Researcher: The target is the TGS domain of threonine--tRNA ligase from Corynebacterium diphtheriae: MAHLIEAAPNPHQPFVVTAGVAVGAAMRELELPNKGPEAIVCVKDSEGTLRDLSFVPEQDSKFTPVP

The starting design is an antibody Fv: VH: QVQLVQSGAEVKKPGASVKVSCKAFGYTFTKHSIHWVRQAPGQGLEWVGWIIIEYGIARYAQKFQGRVTMTRDTSISTAYMELSRLRSDDTAVYYCARSKSGGPIRFDSWGQGTMVTVSS VL: DIQMTQSPSSVSASVGDRVTIACQASQYINKHLNWYQQRPGKAPQLLIYKASTLESGVPSRFSGSGSGTDFTLTINSLQPEDFATYYCQQNDDPPLTFGGGTKLEIK

How does it sit?

Modeller: The structures and binding changes are all computed, not measured. HC and LC mark the antibody's heavy and light chains, each numbered sequentially; unmarked residues are the target's.

In CDR-H2, HC Trp50, HC Ile57 and HC Arg59 gather around Val41, and HC Ile52 rests on Asp52 and Leu53. HC Tyr55 lies against Gly24, Arg28 and Leu53 and hydrogen-bonds to the Ala25 backbone. HC Ile105 and LC Pro94 meet Leu50, while LC Asp92 pairs with Lys44.

Researcher: Up, down or flat: how does HC S33A affect binding?

Modeller: Flat, as predicted. Alanine gives up this CDR-H1 serine's hydrogen bond to Asp52, so that bond seems dispensable. The starting sequence remains the working design.

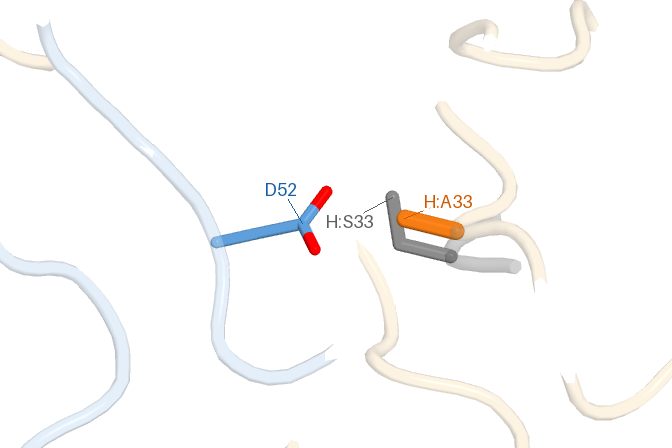
HC S33A beside Asp52, with the old side chain gray, the new one orange and the target blue. Here and below, any dashes link polar atoms that lie close in one sampled model; a bond that most other predictions lack is treated as absent in the text.

Researcher: Suppose I claim LC D93V with LC P94M makes a better binder. Do you agree?

Modeller: No, it is predicted to bind worse and is dropped. In CDR-L3, methionine meets Leu50 as proline does, and valine, like aspartate, only grazes the target. Losing proline's rigidity might matter, but neither replacement is isolated.

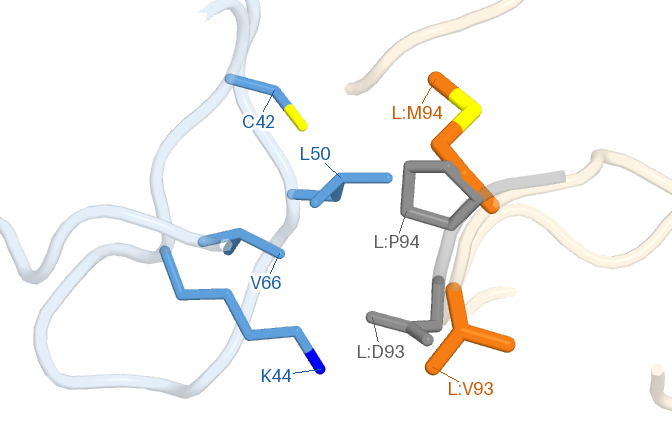
LC D93V and LC P94M near Cys42, Lys44, Leu50 and Val66.

Researcher: Could HC I57R with HC R59G weaken the interaction?

Modeller: Unlikely; predicted binding stays similar. Glycine loses HC Arg59's hydrogen bonds to the Ala39 and Pro67 backbones. HC Arg57 adds one to the Ile40 backbone and reaches Leu53, perhaps compensating. Neither is kept.

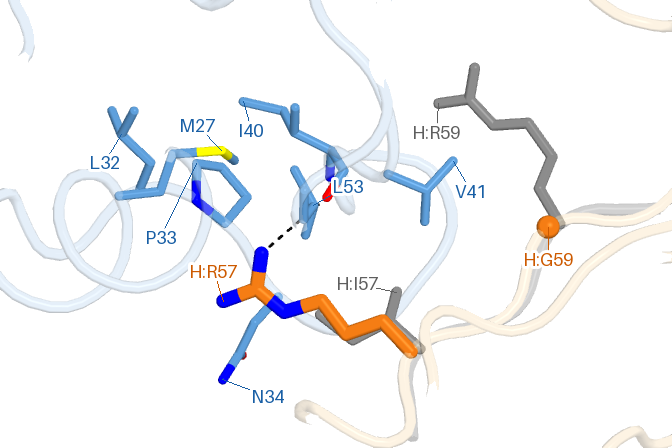
HC I57R and HC R59G near Asn34, Ile40, Val41 and Leu53.

Researcher: Does HC P104E with LC D92Q improve or worsen binding?

Modeller: It improves predicted binding, and both enter the working design. LC Gln92 keeps the backbone hydrogen bond to Lys44, while the salt bridge passes to LC Asp93. In CDR-H3, HC Glu104 only skims Thr49 and Arg51, though its charge may suit that arginine. Either replacement could be responsible.

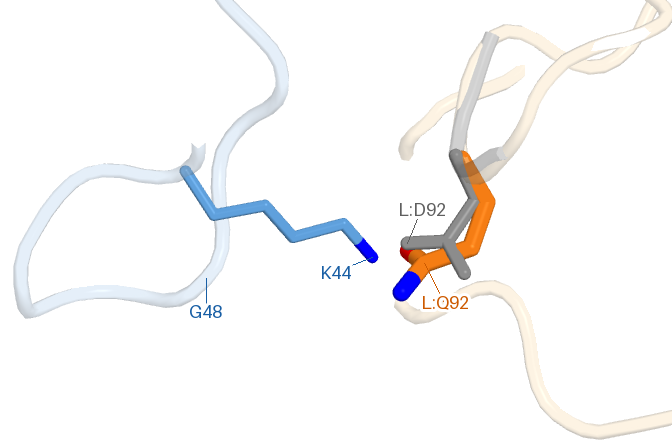
LC D92Q beside Lys44 and Gly48.

Researcher: Is binding up, down or flat with LC H32I?

Modeller: Sharply down in the prediction, so histidine stays. Its ring, in CDR-L1, lies against Thr49 in the working design, whereas isoleucine hardly reaches it. Contacts with Lys44, Arg51 and Ser54 also go, suggesting the histidine helps seat neighbouring loops.

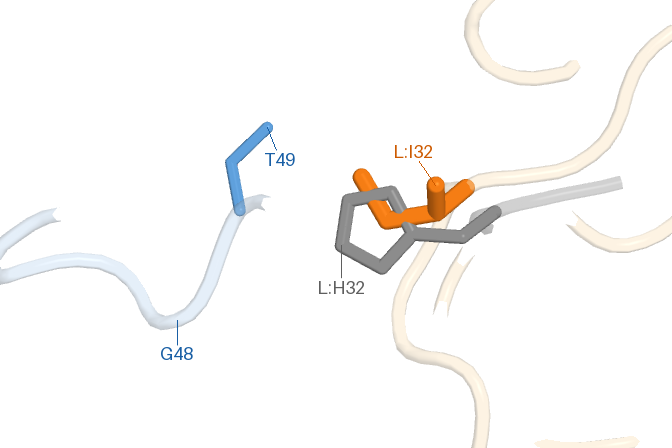
LC H32I beside Gly48 and Thr49.

Researcher: Agree or disagree: the variant with HC R59M and LC D93L beats the working design.

Modeller: Disagree; it is modelled as about equal and is set aside. Methionine retains Val41 but loses arginine's bonds to the Pro37 and Ala39 backbones, and leucine forfeits the Lys44 salt bridge. New contacts, from LC Gln92 to Lys44 and LC Pro94 to Cys42, may offset this.

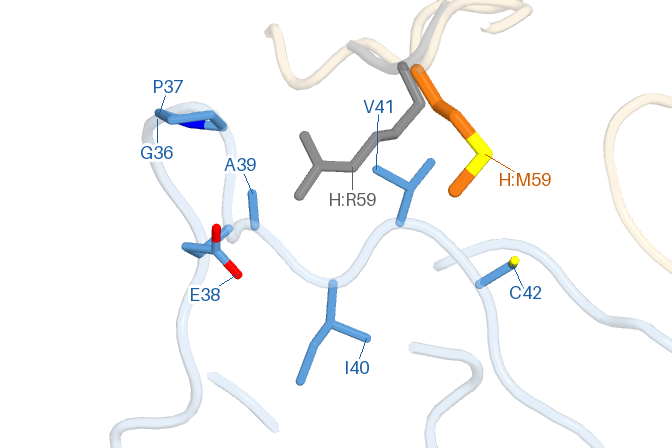
HC R59M beside the target stretch from Gly36 to Cys42.

Researcher: Might HC W50L with HC A58L weaken binding?

Modeller: Probably not; it is expected to stay similar, and neither is adopted. HC Leu50 keeps tryptophan's contact with Val41 but not Cys42, and HC position 58 remains peripheral. The large ring appears unnecessary.

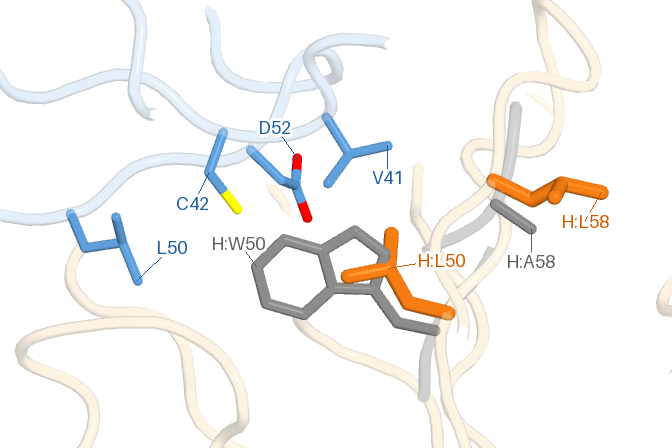
HC W50L and HC A58L near Val41, Cys42, Leu50 and Asp52.

Researcher: Can you tell me whether HC S101P with LC Q92D helps or hurts?

Modeller: Neither; the prediction is neutral, so the working design stands. Proline loses serine's contact with Ser54, and LC Asp92 takes the Lys44 salt bridge back from LC Asp93. Either position seems able to supply that charge.

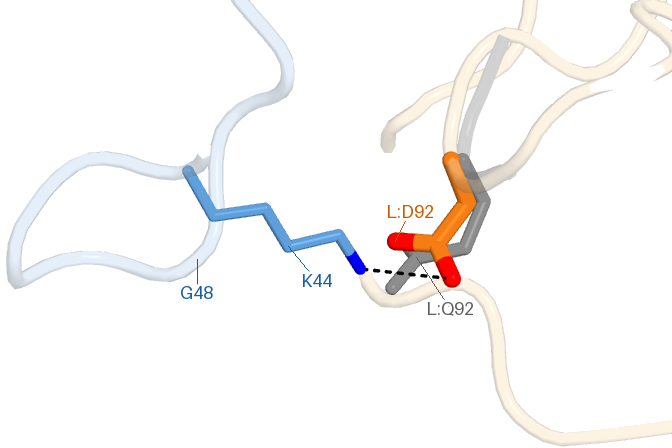
LC Q92D beside Lys44 and Gly48.

Researcher: HC Y55A with LC D93Y: up, down or flat?

Modeller: Far down in predicted binding, and both are discarded. The variant removes the ring lying against Gly24, Arg28 and Leu53, along with the charge pairing with Lys44. It cannot be placed reliably on the target, so its new contacts are unknown.

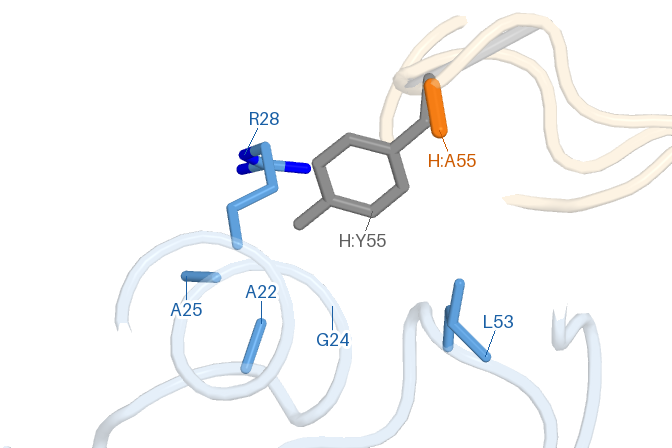
HC Y55A with Gly24, Ala25, Arg28 and Leu53.

Researcher: Say I claim HC Y55I with HC G103Q binds better. Agreed?

Modeller: No, computed binding is worse, so neither stays. Isoleucine loses tyrosine's hold on the target helix, and glutamine loses glycine's backbone hydrogen bond to Arg51. Neither finds a stable partner, and the antibody shifts. Either loss could explain the decline.

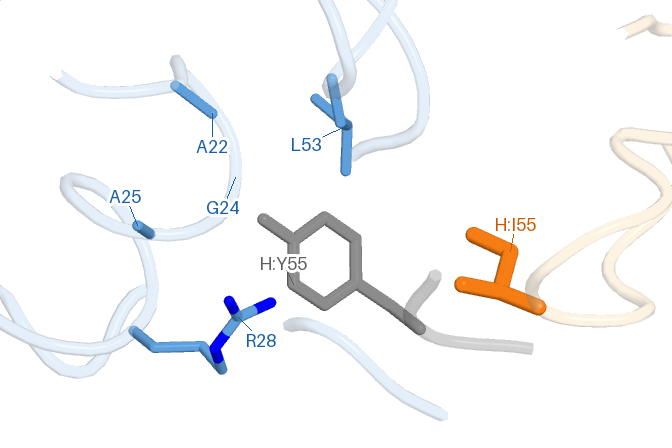
HC Y55I with Gly24, Ala25, Arg28 and Leu53.

Researcher: Could HC I57K weaken the interaction?

Modeller: Unlikely; it is predicted to strengthen it, and joins the working design. Isoleucine's packing against Asn34 and Val41 gives way to a hydrogen bond to the Asn34 backbone. Lysine's long, flexible chain plausibly helps it reach that polar partner.

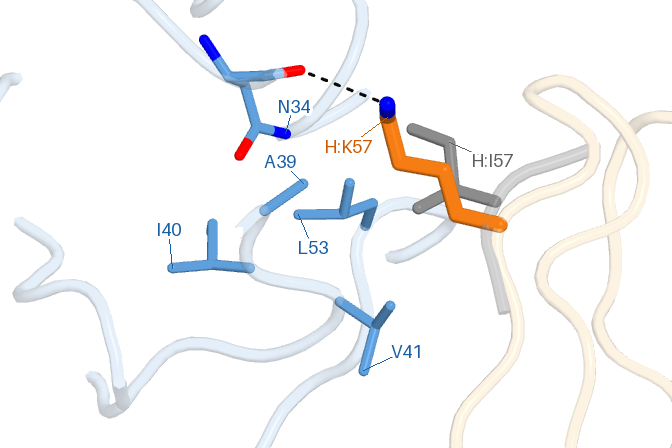
HC I57K near Asn34, Ala39, Ile40, Val41 and Leu53.

Researcher: Does HC S33A with HC W50I improve or worsen binding?

Modeller: It improves modelled binding, and both are carried forward. Alanine drops the Asp52 hydrogen bond, and isoleucine only brushes Val41, Cys42 and Asp52, where tryptophan packs, so the contacts don't explain the gain. HC S33A alone is neutral in the starting design, which hints at HC W50I or the combination.

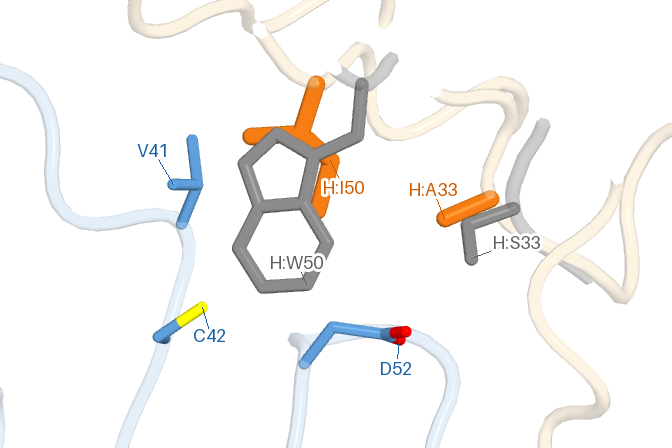
HC S33A and HC W50I near Val41, Cys42 and Asp52.

Researcher: Up, down or flat for HC I52M with HC R59E?

Modeller: Steeply down, by prediction, so neither is retained. Methionine keeps isoleucine's contacts and adds Ser54. Glutamate loses arginine's Ala39 backbone bond and Glu38 contact, and HC Lys57 loses its Asn34 bond. Repulsion from Glu38 is plausible, since variants with uncharged glycine or methionine at HC position 59 hold level, but HC I52M may contribute.

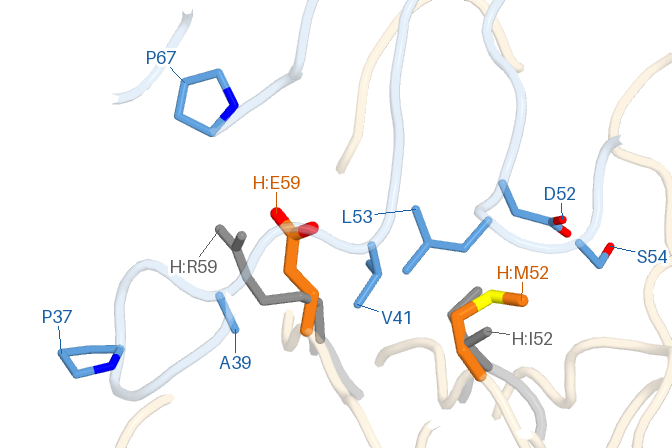
HC I52M and HC R59E near Pro37, Ala39, Val41, Asp52, Leu53 and Ser54.

Researcher: My claim is that HC K57L with HC S101T binds better. Agree or disagree?

Modeller: Agree; it is predicted to, and both join the working design. Leucine trades the Asn34 hydrogen bond for light contacts with Asn34, Ala39, Ile40, Val41 and Leu53. Threonine loosens serine's Ser54 contact and brushes Phe55. HC Arg59 regains its Pro37 backbone bond, which may help, though neither replacement can be singled out.

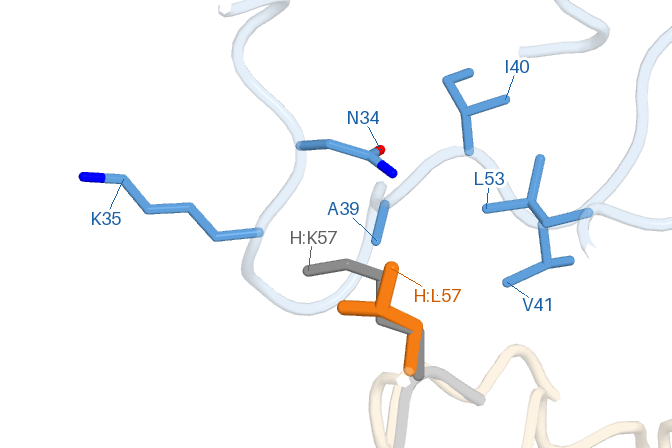
HC K57L near Asn34, Ala39, Ile40, Val41 and Leu53.

Researcher: Could LC Q92R weaken binding?

Modeller: Unlikely; computed binding stays similar, and glutamine remains. Arginine loses the backbone hydrogen bond to Lys44 and brings a like charge close to it. The contacts don't explain why this is tolerated.

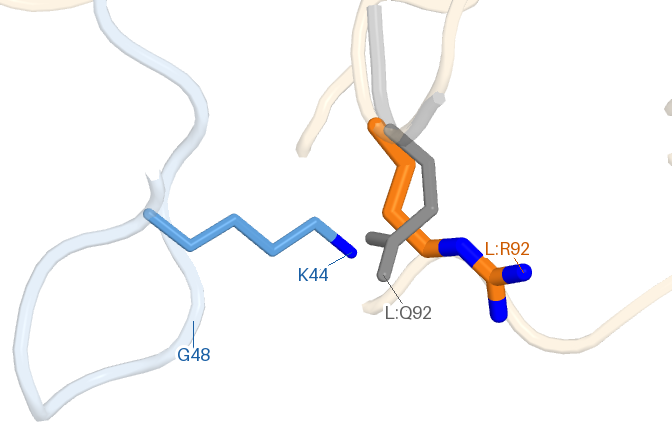
LC Q92R beside Lys44 and Gly48.

Researcher: Which design is best overall?

Modeller: The one carrying HC S33A, W50I, I57L, S101T and P104E, plus LC D92Q. Its interface is confidently modelled, and it is predicted to bind far better than the start: VH: QVQLVQSGAEVKKPGASVKVSCKAFGYTFTKHAIHWVRQAPGQGLEWVGIIIIEYGLARYAQKFQGRVTMTRDTSISTAYMELSRLRSDDTAVYYCARSKTGGEIRFDSWGQGTMVTVSS VL: DIQMTQSPSSVSASVGDRVTIACQASQYINKHLNWYQQRPGKAPQLLIYKASTLESGVPSRFSGSGSGTDFTLTINSLQPEDFATYYCQQNQDPPLTFGGGTKLEIK

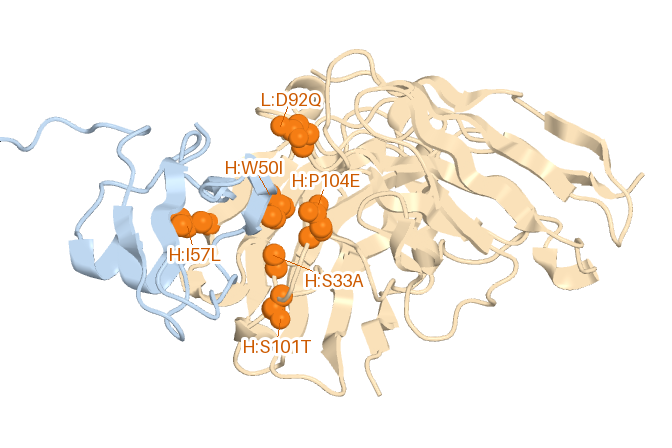
The final complex, with the target pale blue, the binder pale orange and side chains that differ from the start as orange spheres.

Researcher: What does this target want from a binder?

Modeller: The predictions favor LC His32 against Thr49 and, judging from paired replacements, HC Tyr55 against the helix and a backbone bond from HC Gly103 to Arg51. Nonpolar HC Ile52, HC Ile105 and LC Pro94 cover Val41, Leu50 and Leu53. HC Arg59 bonds to the Pro37 and Ala39 backbones, HC Ser99 to Asp52, and an aspartate at LC position 92 or 93 pairs with Lys44, though the arginine and aspartate appear replaceable.

The best modelled combination has smaller side chains at HC positions 33 and 50, HC Leu57 with HC Thr101, and HC Glu104 with LC Gln92. The predictions argue against isoleucine at LC position 32, and against the pairs that remove HC Tyr55, replace LC Pro94, or combine HC Met52 with an acidic HC Glu59 near Glu38.